Researcher: The target is an adenylate/guanylate cyclase domain-containing protein from an Acidimicrobiales bacterium, possibly just one domain of it.

Target sequence: MSTSFSSPQQSAFRVRRTVGFLDLSGFTKFSNEFGDDAAVEQLAIFRSIVRHTGAGGGVRVAKWLGDGAMFGGSNAASVIAVLLRVMHRVRSKGLLEVHGGVTTGDVIFFEGDDYIGSSVNLAARLADRAIPGQLLGPVSILPGLAGSDAVIGSVVVPSFGEAIEVADLCKAARLVESLNL

Starting design, a 68-residue minibinder: SEEKLERLREYKQQLEQATTAEEVRELKAQALEEFHGAEGDIALLAFYLEVEMDKREKKLEEEEEAEN

How does it sit?

Modeller: The structures and binding changes here are computed predictions, not observations. The binder's third helix makes most of the contacts. Its L44 rests on the target's A77, A81 and L142, L45 on L179, and F47 on L84, R85 and H88. Binder Y48 lies against the target's L84, A172, A173 and V176 and hydrogen-bonds to the L169 backbone, while binder E50 forms a salt bridge with R85.

In the preceding binder loop, E39 meets the target's G57, and G40's backbone hydrogen-bonds to S78. From the first helix, R9 reaches the target's L181. Each step edits the binder and is compared with the working design, the best so far.

Researcher: Step 1 is R9V+K12V+F47E+Y48W. R9 contacts the target's L181, K12 grazes V176 and E177, and both aromatics lie on L84. What does this do to affinity?

Modeller: It reduces predicted affinity sharply, leaving no reliable pose. Putting a charge beside the target's L84 may be costly, but four simultaneous edits obscure the cause.

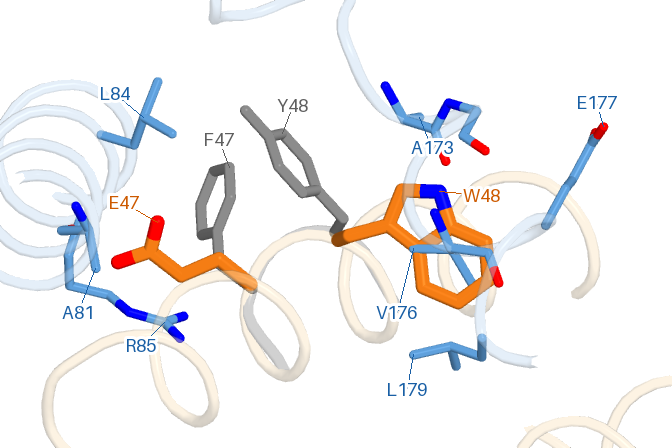
Y48W and F47E overlaid on the earlier pose near target L84, R85 and V176, with old side chains gray, new ones orange and target residues blue. Throughout, dashed lines are the polar contacts of just the one model drawn; some don't hold up in repeat predictions, and the text doesn't count them.

Researcher: Step 2 is L44Y+L49P. L44 sits on the target's A77, A81 and L142, and L49 brushes V176. Estimate whether this improves, impairs or maintains binding.

Modeller: It likely impairs it severely, and the model cannot place the binder with confidence. Proline may disrupt the third helix, and tyrosine may crowd the leucine's site.

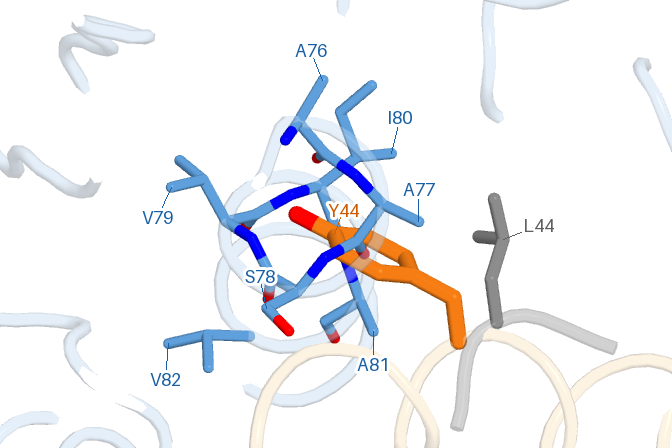
L44Y overlaid on the earlier pose near target A77, I80 and A81.

Researcher: Step 3 is L8A+K12M+F47W+E50H. L8 has no lasting target contact, K12 skims V176 and E177, F47 covers L84, R85 and H88, and E50 pairs with R85. Indicate whether this raises, lowers or preserves binding.

Modeller: It lowers predicted binding greatly, with no dependable pose. Histidine cannot supply glutamate's negative charge, and tryptophan may be too bulky.

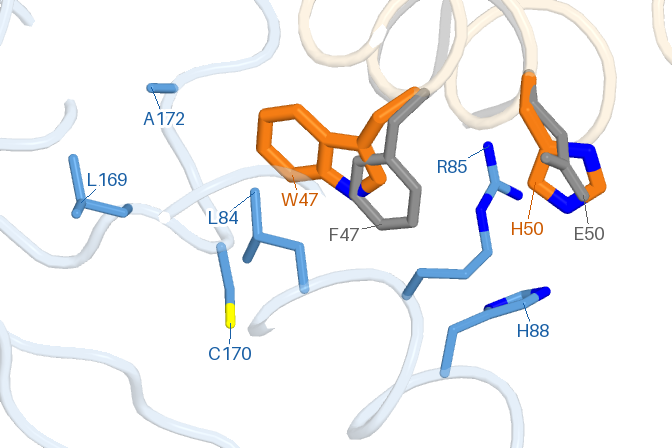
F47W and E50H overlaid on the earlier pose near target L84, R85 and H88.

Researcher: Step 4 is E39D+G40A+D41E+L44Y. The old residues meet the target's G57, S78, A77 (faintly) and the A77/A81/L142 patch, respectively. What happens to affinity?

Modeller: Predicted affinity falls steeply, and the placement is uncertain. L44Y recurs, though never alone. The loop may also need glycine's flexibility to reach the target's S78.

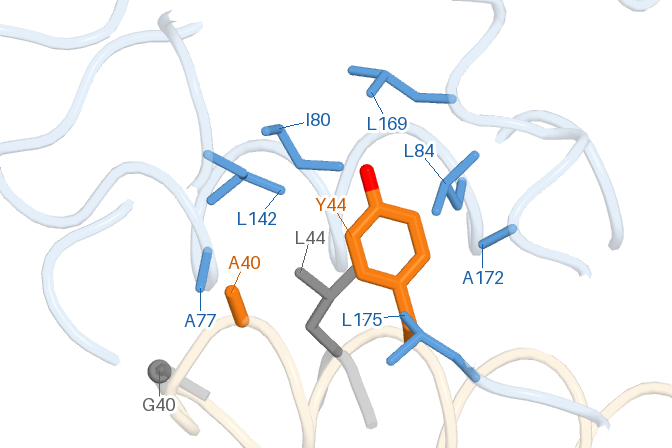
L44Y and G40A, with target A77, I80 and L142.

Researcher: Step 5 is R56L+E63L, farther along the binder's third helix, where neither residue steadily touches the target. What is your estimate?

Modeller: It likely maintains binding, so the working design stays. Neither leucine engages the target, which probably explains the tie. Elsewhere, binder L8 and R9 pick up the target's L179, while Y48 loses A173.

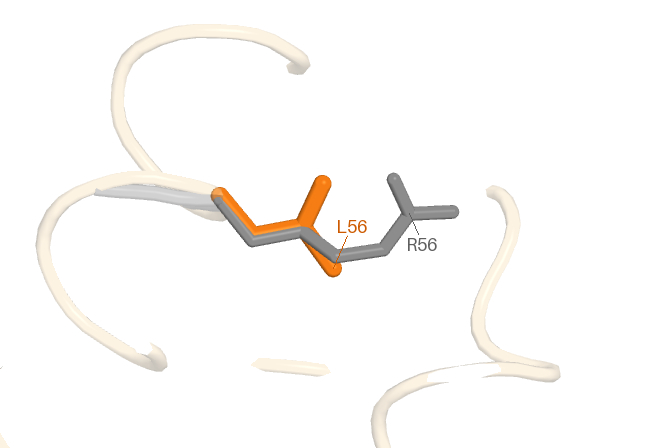
R56L with the old binder overlaid on the new pose and no target residue close enough to draw.

Researcher: Step 6 is E50W+D54N. E50 pairs with the target's R85, and D54 just reaches H88. Is binding raised, lowered or preserved?

Modeller: Lowered heavily in the prediction, with no trustworthy pose. Both edits remove negative charge near the target's R85 and R89, a plausible cause.

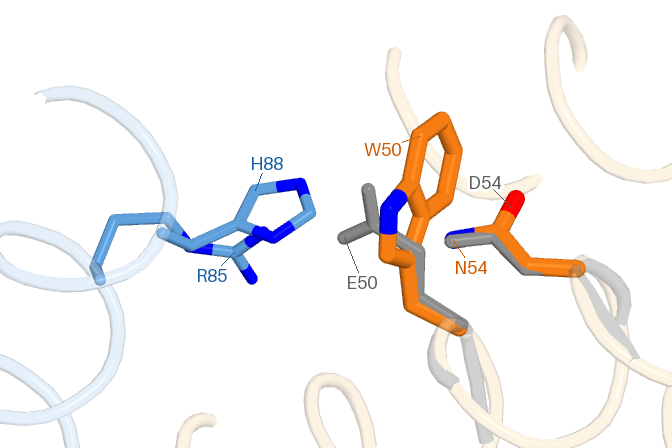
E50W and D54N overlaid on the earlier pose near target R85 and H88.

Researcher: Step 7 is K12W+E39Y+L44V+L45M. K12 grazes the target's V176 and E177, E39 lies on G57, L44 on A77, A81 and L142, and L45 on L179. What does this do to affinity?

Modeller: It reduces predicted affinity greatly. W12 brushes the target's N180, Y39 moves to N75, and M45 keeps L179. V44 retains only A77, and Y48 loses L84. That thinner hydrophobic packing may outweigh a new salt bridge from E50 to the target's R89.

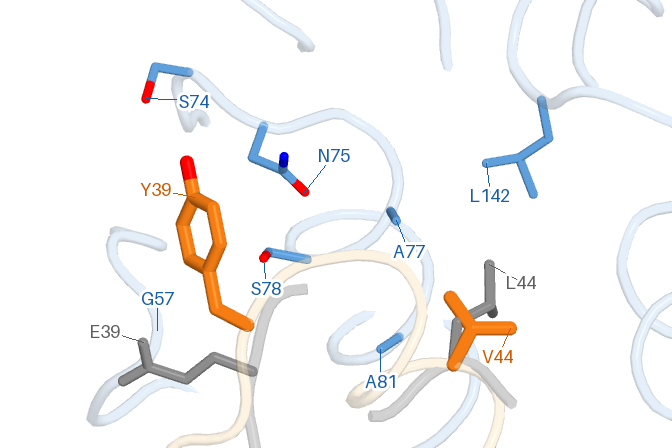
L44V and E39Y, with target G57, N75, A77 and A81.

Researcher: Step 8 is L5M+E50H. L5, in the first helix, is marginally in touch with the target's L181, and E50 bridges to R85. Estimate the effect.

Modeller: It likely impairs binding severely, and no clear pose emerges. L5M is a mild, peripheral edit, so the lost acid is the likelier cause.

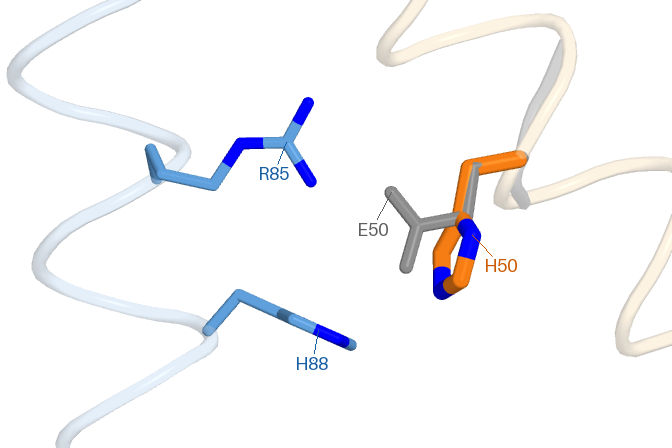
E50H overlaid on the earlier pose near target R85 and H88.

Researcher: Step 9 is R9F+G40Y+D41E+Y48I. R9 contacts the target's L181, G40 bonds to S78, D41 skims A77, and Y48 spans L84 to V176 and bonds to L169. Indicate which way binding goes.

Modeller: Far lower, by prediction, with the placement unresolved. Tyrosine may not fit the loop, and isoleucine has no side-chain hydrogen bond to offer, but neither effect is isolated.

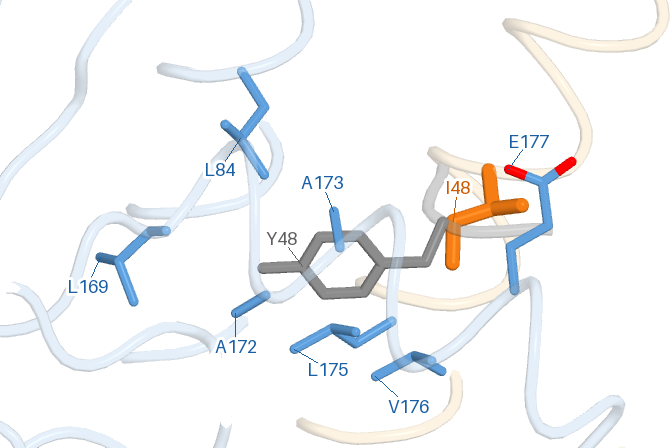
Y48I, with target L84, L169, A173 and V176.

Researcher: Step 10 is E39Q+Y48Q. E39 rests on the target's G57, and Y48 contacts L84, A172, A173, V176 and the L169 backbone. What does this do to affinity?

Modeller: It raises predicted affinity, and both edits enter the working design. Q39 keeps the target's G57, Q48 lies against E177 and hydrogen-bonds to it, and E50 adds a salt bridge to R89. A slim polar side chain may suit position 48 better than a ring, though the two edits share the credit.

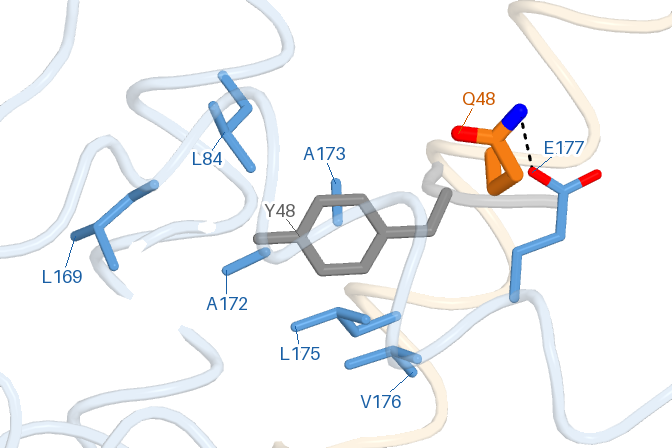
Y48Q, with target A173, V176 and E177.

Researcher: Step 11 is D41N+F47Y. D41 grazes the target's A77, and F47 now covers L84, R85, H88 and A173. Does this improve, impair or maintain binding?

Modeller: It likely improves it, and both edits are carried forward. N41 still only grazes A77, and Y47 holds L84, R85 and A173. Binder E50 now lies against the target's H88, and A46 gains a backbone hydrogen bond to R85. The helix may be seated better, through either edit or both.

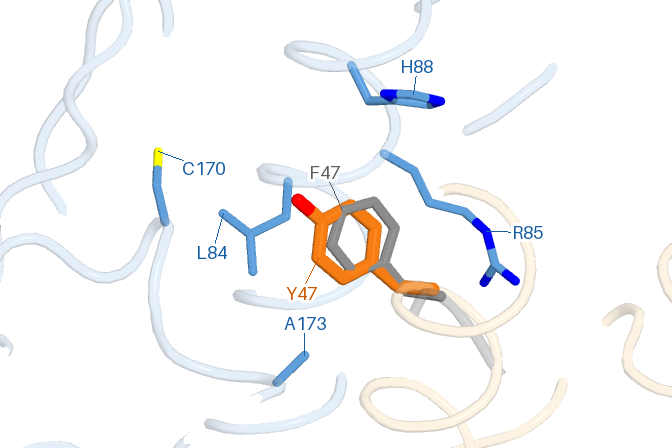
F47Y, with target L84, R85, H88 and A173.

Researcher: Step 12 is A38H+A43V+L45I+Y47L. A38 brushes the target's G57, and A43 brushes A81 and R85. L45 now rests on V176, and Y47 on L84, R85 and A173. Is binding raised, lowered or preserved?

Modeller: The model has it lowered sharply and finds no convincing pose. Losing the ring may weaken packing, and beta-branched valine and isoleucine are less favorable in a helix than the residues they replace.

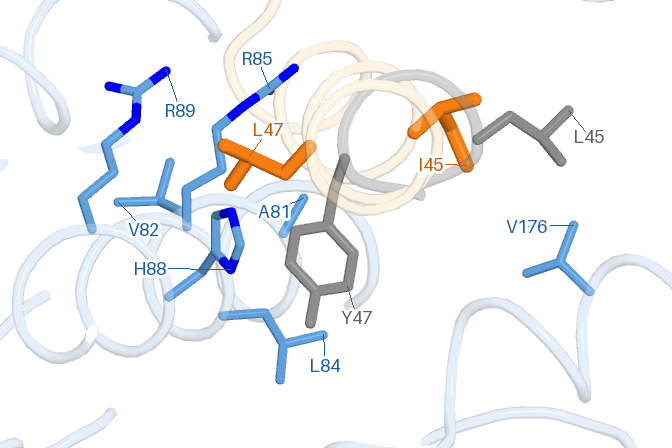
L45I and Y47L overlaid on the earlier pose near target L84, R85 and V176.

Researcher: Step 13 is N41H+E50K. N41 skims the target's A77, while E50 pairs with R85 and R89 and contacts H88. What happens to affinity?

Modeller: Predicted affinity drops drastically, without a reliable pose. Lysine would face two arginines, probably turning attraction into repulsion.

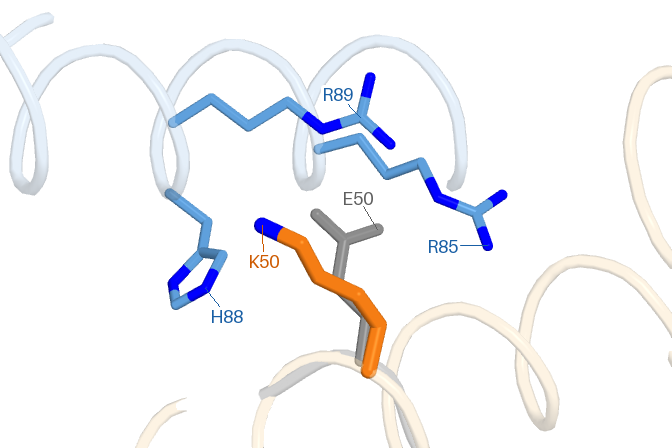
E50K overlaid on the earlier pose near target R85, H88 and R89.

Researcher: Step 14 is H36W+Q39N, both in the loop. H36 just reaches the target's A55, and Q39 lies on G57. Estimate the effect.

Modeller: It likely impairs binding. W36 only brushes the target's H52 and A55, N39 only brushes G57 and S78, and A46 loses its bond to R85. Asparagine may be too short to hold the loop contact.

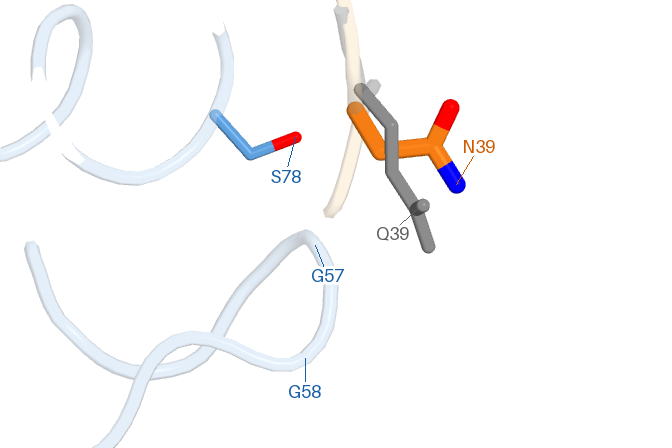
Q39N, with target G57, G58 and S78.

Researcher: Step 15 is G40P+Q48H. G40 bonds to the target's S78, and Q48 by now only lightly touches A173 and E177. Indicate which way binding goes.

Modeller: Much lower, in the prediction. P40 lies against the target's N75 instead, H48 has no lasting contact, and Q39 loses G57. Proline is rigid and lacks a backbone NH, which could explain the lost bond and displaced loop.

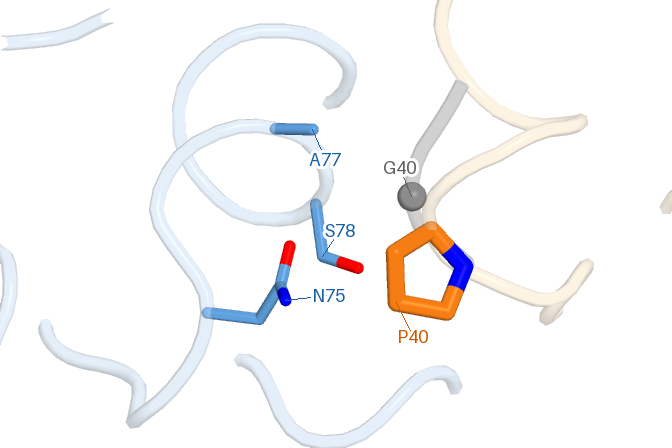
G40P, with target N75, A77 and S78.

Researcher: Step 16 is L32N+H36K+G37M+E57I. L32, in the second helix, grazes the target's R89, H36 grazes A55, and G37 grazes G56 and G57. The binder's own E57 has no steady contact. What does this do to affinity?

Modeller: It raises predicted affinity, and all four edits join the working design. M37 settles on the target's G56, N32 lightly touches R85 and R89, K36 lightly touches A55 and G57, and I57 stays clear. Methionine covering the exposed glycine backbone is a plausible reason, though it is not tested alone.

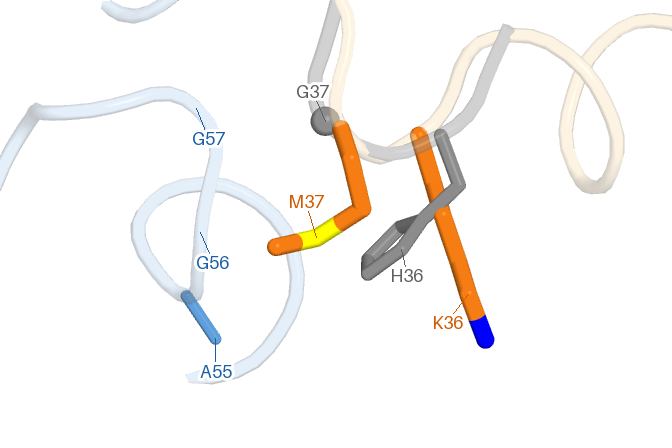
G37M and H36K, with target A55, G56 and G57.

Researcher: Which design is best overall?

Modeller: That one, with L32N+H36K+G37M+E39Q+D41N+F47Y+Y48Q+E57I. It is predicted to bind far better than the start, and its modelled interface is confident.

Final design: SEEKLERLREYKQQLEQATTAEEVRELKAQANEEFKMAQGNIALLAYQLEVEMDKRIKKLEEEEEAEN

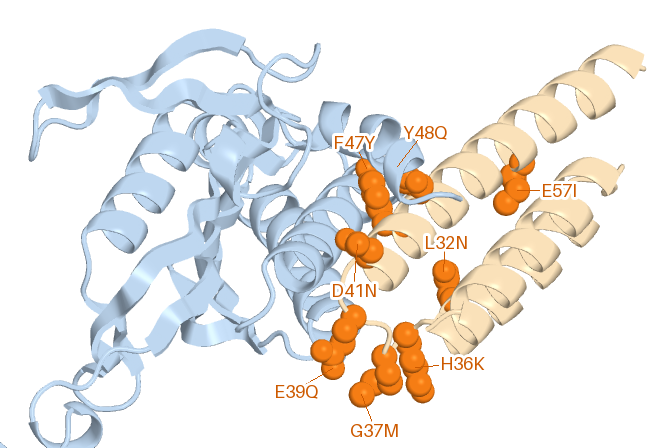
The whole final complex, with the target pale blue, the binder pale orange and side chains that differ from the start as orange spheres.

Researcher: What does this target want from a binder?

Modeller: The predictions favor a helix with hydrophobic contacts beside an acidic anchor. In the final design, binder L44 covers the target's A77, I80, A81 and V176, L45 covers V176 and L181, and Y47 lies on L84 and R85. Binder E50 pairs with R85 and R89, and every variant replacing it fares far worse.

Neutral amides appear to suit binder positions 39, 41 and 48. Q39 meets the target's G57, N41 meets L179, and Q48 now bonds to the A173 backbone. The loop keeps G40 for the bond to the target's S78 and adds M37 against G56. Binder A46's backbone bond to R85, V51 and D54 at H88, and R9 at L181 complete the interface.

The predictions argue against removing the acid at 50, replacing G40, resizing L44, straying from phenylalanine or tyrosine at 47, or putting proline within the helix. Because every step combines edits, these preferences remain inferences.